Fitting a minibinder to a UPF0261 domain from Anaerolineae

How can a small protein hold a surface that offers both exposed backbone and greasy side chains? This site on a UPF0261 domain-containing protein from Anaerolineae has a strand edge needing hydrogen-bond partners, a hydrophobic helix face, and aromatic rings set among polar residues. Every structure and binding effect described here comes from computation, not experiment.

The target sequence: MEELAQQGLFIGVIDFTTDELADELVGGFHNGGPDRLRVVGRLGLPQVVVPGCIDFTVHGPPHEVPDNLRGRPIYTHNPVFTLVRTLKPEMAELGRRFAERLNEASGPLKIVYPTQGLSIPSFSPTESHPQGGVFWDPEADAAFMTELRANLRPDVPILEYPRHVNDPEFGVEVAELFLKMIEI

The starting binder, 64 residues long: SEEEKKQIFEKLLEIFEMVFELMKSGEDLDGIFIIPVNDKPDDYYKVKVILEASSLRIFLPKKQ

In silico complex, binder last:
Amino acid sequence: MEELAQQGLFIGVIDFTTDELADELVGGFHNGGPDRLRVVGRLGLPQVVVPGCIDFTVHGPPHEVPDNLRGRPIYTHNPVFTLVRTLKPEMAELGRRFAERLNEASGPLKIVYPTQGLSIPSFSPTESHPQGGVFWDPEADAAFMTELRANLRPDVPILEYPRHVNDPEFGVEVAELFLKMIEI
Amino acid sequence: SEEEKKQIFEKLLEIFEMVFELMKSGEDLDGIFIIPVNDKPDDYYKVKVILEASSLRIFLPKKQ
């Protein structure tokens, strides 16, 4: 058991990648459960939320990818895990689900969005990858943001940064925002 | 205090650096990191980090 087991003992949370919600929606390996993204907010605790890794679902080795997903872009993460790209309609639904859950927050909340890619296999075009990473799909990612903005309470800031989710500079910016938000 | 925030900030950057490398390989992490305050061994923060198949959460508990 975590020595941090009592929720009343937290100052705040950085919720940096939320792949479980994509897995739950599309049929990936993980399950976020009905309270994912709700609990910290219900407790009134400060949180910074980054929707990283919502652009894919996680599966076991390639033969374990469900038949209905096999036509999608895939990424072999390692010998154990295969990733499958979440598509535009599912990204839109994830935007709605994020808003629904995060609207329950009664404490400080900021959503921070890295515009140059939400995951390792999703990155903007480079010289060696002129179409970007295998999961680079700005139209699908825009569907998430469109629905998030349409359904999120207007008092919740959404901060967009021209970074990839794994850029060290993005981590710096998230840490800075978090520290300004907490009282210590 | 501002000094405590600085110590937490520096640890968070170390955690991000480590976690970003683990994410490239698809590895998991469930760990606790100690942030000493004012060089006193019994005055510290514990930072709980859970990285599970590309799901990263960092919890900052109240100081002991």

The binder's third strand pairs with the target's backbone between Leu9 and Thr17. Its helix lays Phe9, Leu12, Phe16 and Phe20 against the target, mainly between Asn166 and Leu179. Each round makes replacements in the running best, initially this design.

Is the variant with Leu12 to Phe, Lys46 to Pro and Leu60 to Phe an improvement? No, it is predicted to be a large step backward. Leu12 originally touches the target's Ile14 and Ala175, and Leu60 its Ile11 and Phe178, while Lys46 has no steady contact. The variant cannot be placed reliably on the target. The rings may crowd the interface, or proline may disrupt the binder's second strand. The starting design stays.

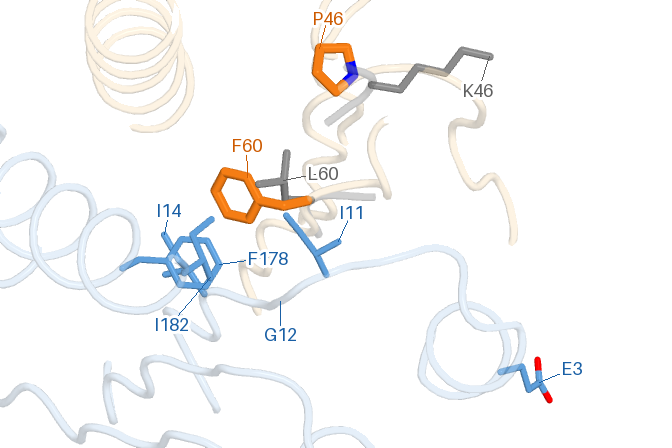
Leu60 to Phe and Lys46 to Pro near the target's Ile11, Phe178 and Ile182, with old side chains gray, new ones orange and target residues blue. These views use one predicted model apiece and draw its polar contacts as dashes; only those that persist from model to model count as bonds in the text.

Does Glu52 to Phe weaken or strengthen the binder's grip? It greatly strengthens the predicted grip. The glutamate, on the second strand, has no lasting partner. Phenylalanine rests against the target's Phe29 and His30, and its backbone hydrogen-bonds to His30. Covering these rings with another ring plausibly explains the gain. This becomes the running best.

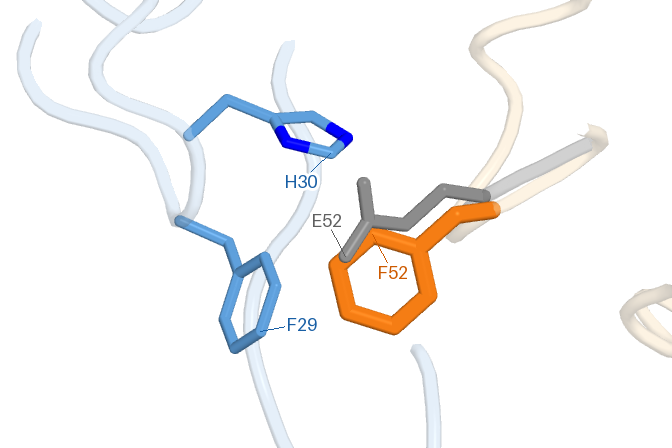
Glu52 to Phe beside the target's Phe29 and His30.

How would binding shift with Met23 to Gln, Ser54 to Glu and Ser55 to Asn? It would likely weaken. Gln23, in the helix, adds a hydrogen bond to the target's Asn166. Glu54, in a loop, adds one to His77, and Asn55 reaches the target's Asp19 as well as Glu20. However, the binder's Phe16 and Phe20 lose some packing. The added polar bonds may not repay the cost of shedding water, and the variant is dropped.

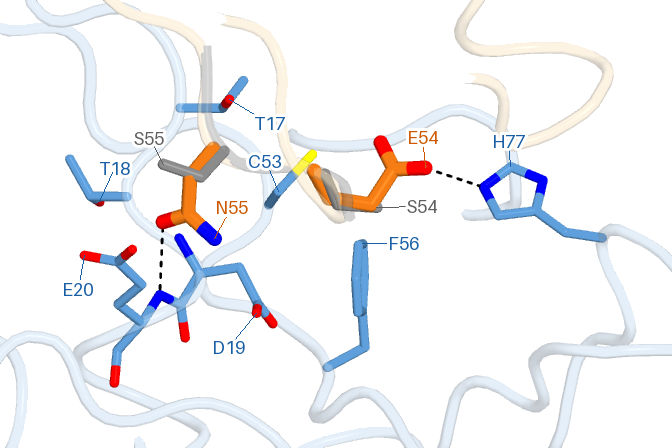
Ser54 to Glu and Ser55 to Asn near the target's Asp19, Glu20, Phe56 and His77.

Is the variant with Ile50 to Arg, Ser54 to Phe and Ser55 to Asn a stronger or weaker binder? Stronger, by prediction. Position 50 only grazes the target either way. Ser54 touches the target's Cys53 and Phe56, whereas Phe54 spreads across Phe56, Val58, His77, Phe81 and Leu83. Asn55 hydrogen-bonds to the target's Asp19, Glu20 and His30. Filling a largely hydrophobic pocket is the likeliest benefit, though it is not isolated. All three replacements carry forward.

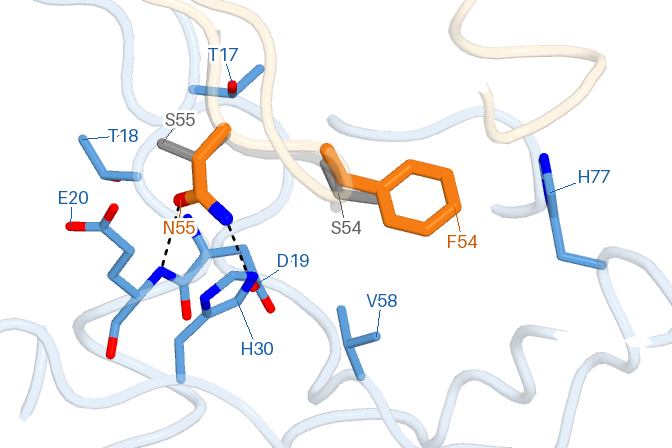
Ser54 to Phe and Ser55 to Asn near the target's Asp19, Glu20, His30, Val58 and His77.

Do Met23 to Gln, Lys24 to Glu and Ile34 to Val improve on the running best? No, the modelled result is a large setback. Gln23 again bonds to the target's Asn166, but position 24 loses its backbone hydrogen bond to His77. Position 34, on the first strand, stays clear of the target. The binder's Ala53 also loses contacts with the target's His30 and Phe81, so the helix end and this loop may both sit less well. None is kept.

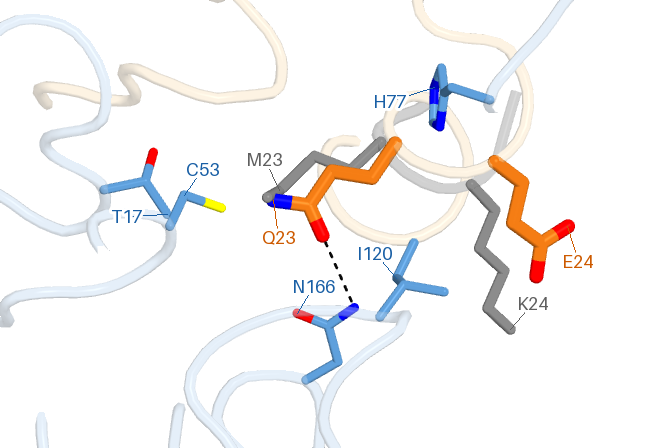
Met23 to Gln and Lys24 to Glu near the target's His77, Ile120 and Asn166.

Does Asp28 to Tyr loosen or tighten the hold? It is expected to loosen it greatly. This loop position goes from no steady contact to touching the target's Phe81. Meanwhile, the binder's Met23 and Lys24 lose backbone bonds to His77, although other bonds form. The ring may displace the helix end, but the contacts do not fully explain so large a loss. Asp28 stays.

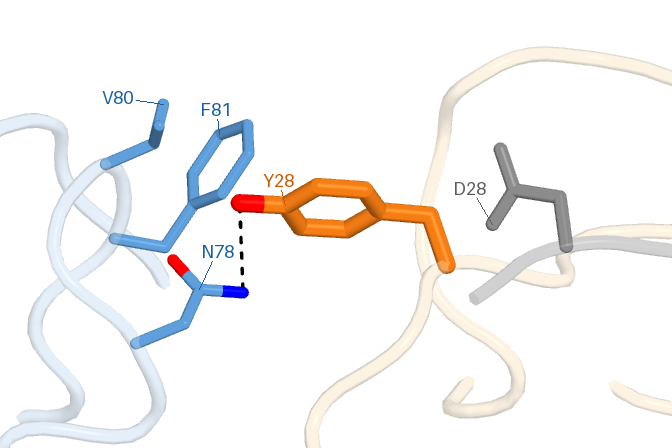
Asp28 to Tyr near the target's Asn78, Val80 and Phe81.

What would happen to binding with Met23 to Gln, Ile34 to Val and Phe54 to Glu? It would probably weaken sharply. Gln23 trades a backbone bond to the target's His77 for a bond to Asn166, and Val34 remains away from the interface. Glu54 gives up the target's Val58, His77, Phe81 and Leu83. A charge is presumably a poor substitute for a ring in this pocket, though the other replacements may contribute. The running best stands.

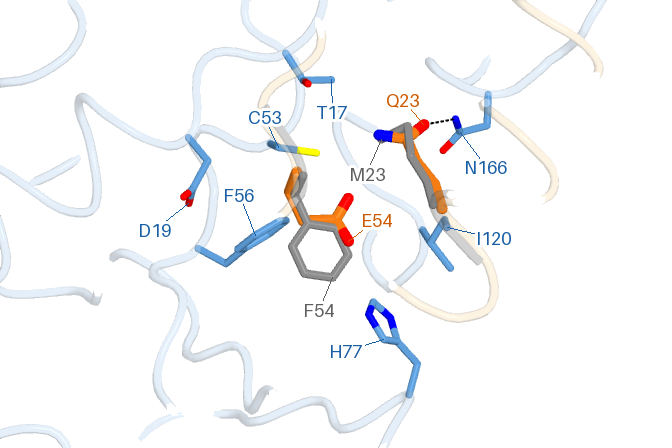
Phe54 to Glu and Met23 to Gln near the target's Cys53, Phe56, His77 and Asn166.

Is the Pro61 to Val variant stronger or weaker? It is computed to be stronger. Both residues touch the target's Phe10, and the binder's Arg57 loses a salt bridge to the target's Glu2, so contacts do not explain the gain. Valine favors extended backbone and restores the amide hydrogen that proline lacks, which may steady the third strand. Val61 is kept.

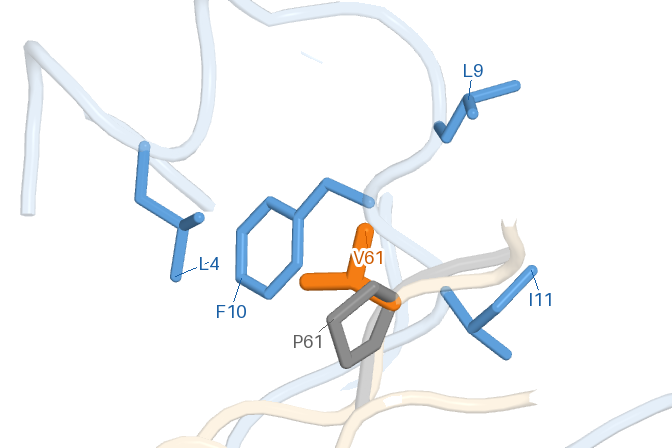
Pro61 to Val near the target's Leu9, Phe10 and Ile11.

Are Leu12 to Val, Ser25 to Asp and Phe54 to Asn an improvement? No, they are a predicted step backward. The shorter Val12 keeps the target's Ala175 but loses Ile14. Asp25 preserves the helix end's backbone bond to the target's Asn78. Asn54 hydrogen-bonds to His77 but leaves Val58, Phe81 and Leu83. Reduced hydrophobic packing at two sites is a reasonable explanation, and the variant is set aside.

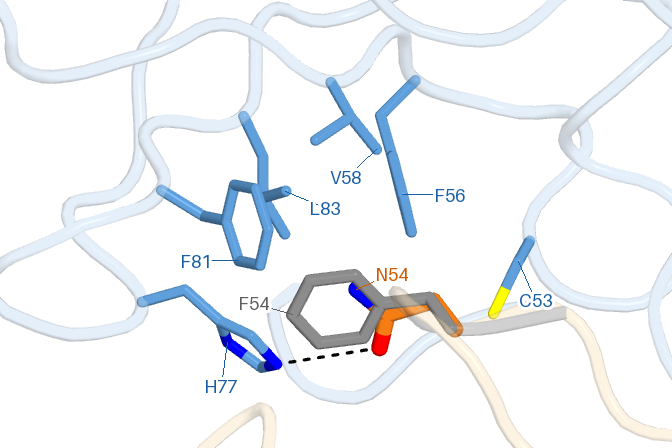
Phe54 to Asn among the target's Phe56, Val58, His77, Phe81 and Leu83.

Do Phe9 to Ile, Ala53 to Gly and Ile58 to Val weaken or strengthen the grip? They weaken it in the prediction. Ile9 still meets the target's Ala175, Glu176 and Leu179, and Val58 still pairs with Ile14. Gly53, however, loses alanine's contacts with the target's Phe29 and Phe81 and only brushes His30. Smaller side chains and a floppier loop could each contribute. None carries forward.

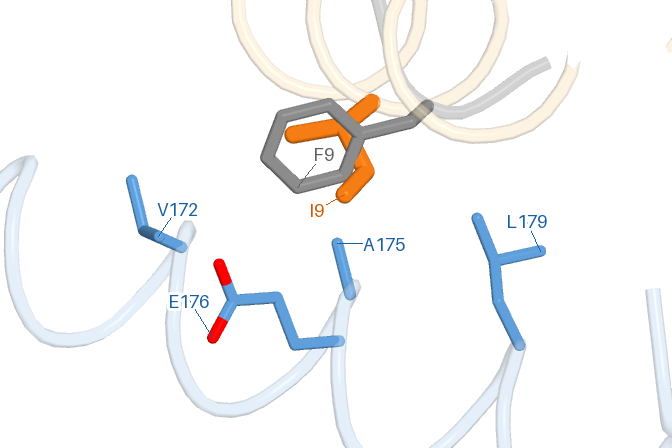
Phe9 to Ile facing the target's Val172, Ala175, Glu176 and Leu179.

How would binding shift with Gln64 to Asn? It would probably not shift. Neither amide makes steady target contact from the binder's last position, so shortening it plausibly matters little. Gln64 stays.

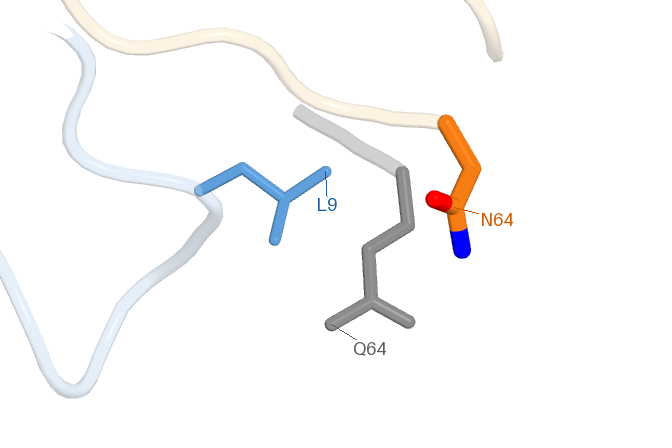
Gln64 to Asn near the target's Leu9.

Is the Leu60 to Ile variant stronger or weaker? Neither, it is predicted to be about on par. Isoleucine keeps the backbone pairing with the target's Ile11 and Gly12 and the packing against Ile11 and Phe178. Either aliphatic shape seems to fit, and Leu60 is retained.

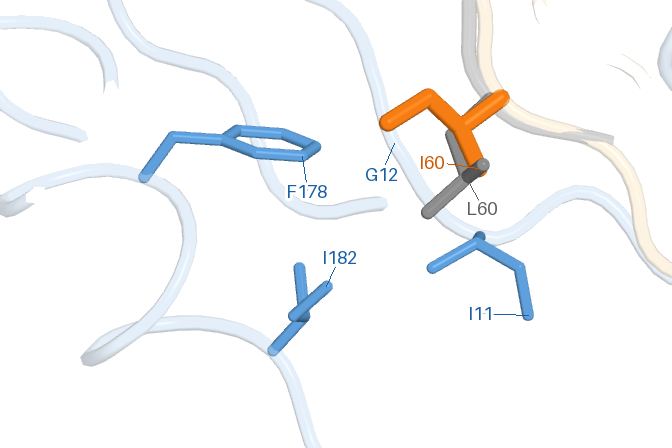
Leu60 to Ile near the target's Ile11, Gly12, Phe178 and Ile182.

Is Ser1 to Gly an improvement? No, the modelled binding is about the same. The binder's first residue loses its backbone bond to the target's Ile184, and bonds to the target's His77 and Asn78 rearrange. A bond between two chain ends may be too mobile to add much. The running best is unchanged.

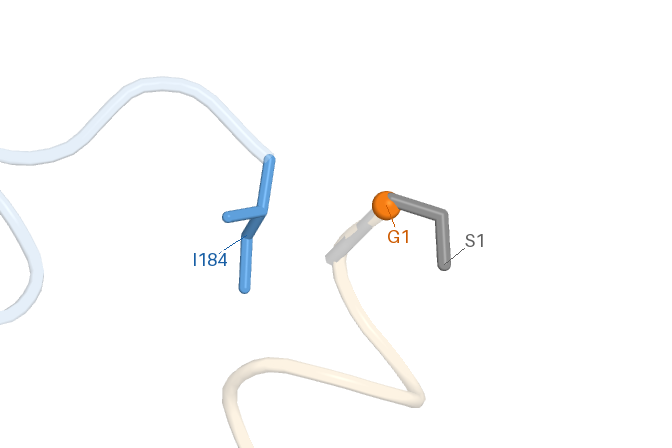
Ser1 to Gly beside the target's Ile184.

Do Ser1 to Gly, Gly31 to Glu and Lys63 to Tyr loosen or tighten the hold? They are expected to tighten it. Gly1 again only grazes the target's Ile184, and position 31, on the first strand, has no steady contact either way. Tyr63 lies against the target's Gln6, Gln7 and Gly8, where lysine has no lasting partner. Since Gly1 alone is neutral, tyrosine's added surface is the likeliest cause, although Glu31 could help the fold. All three are kept.

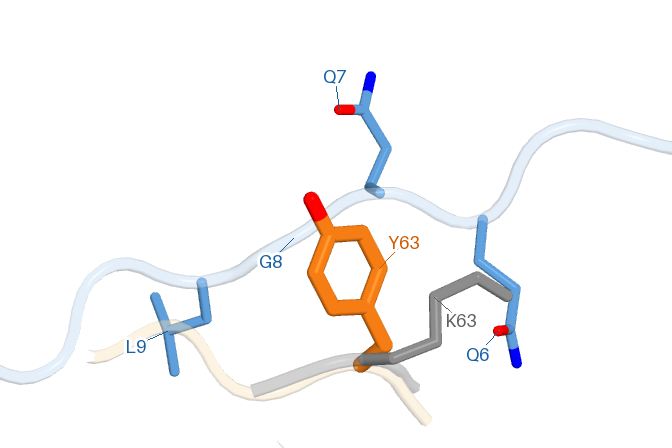
Lys63 to Tyr along the target's Gln6, Gln7, Gly8 and Leu9.

How would binding change with Tyr45 to Asn, Phe52 to Asn and Phe54 to Ser? It would likely weaken greatly. Asn45, on the second strand, largely lets go of the target's Ile184, and Asn52 no longer covers Phe29 and His30. Ser54 gains backbone bonds to the target's Thr18 and Asp19 but vacates much of its pocket. Those bonds apparently cannot make up for the missing rings, and the variant is dropped.

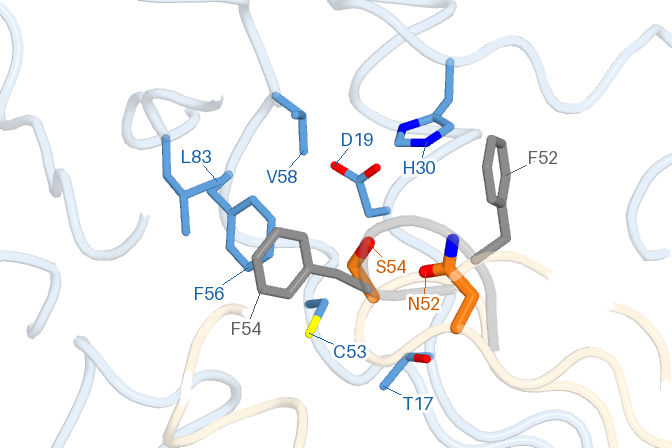
Phe54 to Ser and Phe52 to Asn near the target's Asp19, His30, Phe56, Val58 and Leu83.

The best design overall carries Gly1, Glu31, Arg50, Phe52, Phe54, Asn55, Val61 and Tyr63. It is predicted to bind far better than the start, with a confidently modelled interface.

Its sequence: GEEEKKQIFEKLLEIFEMVFELMKSGEDLDEIFIIPVNDKPDDYYKVKVRLFAFNLRIFLVKYQ

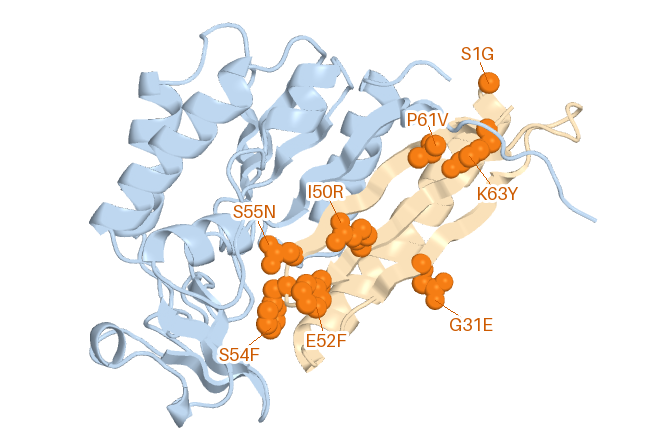
The final complex, with the target pale blue, the binder pale orange and side chains that differ from the start as orange spheres.

What does this target want from a binder? The predictions favor a paired third strand with Leu or Ile at 60 and Val rather than Pro at 61, beside a helix presenting hydrophobic side chains at 9, 12, 16 and 20. They favor Phe52 over the target's Phe29 and His30. With less certainty, since these come with other replacements, they favor Phe54 in the pocket around the target's Phe56, Val58 and Leu83, Asn55 by its Asp19 and Glu20, and Tyr63 along its Gln6 to Gly8.

The predictions disfavor Tyr at binder position 28, so an extra ring does not help everywhere. Combinations that introduce Gln23, shrink Leu12 or Ala53, or swap Phe54 for a polar residue also fare worse, even when they add hydrogen bonds.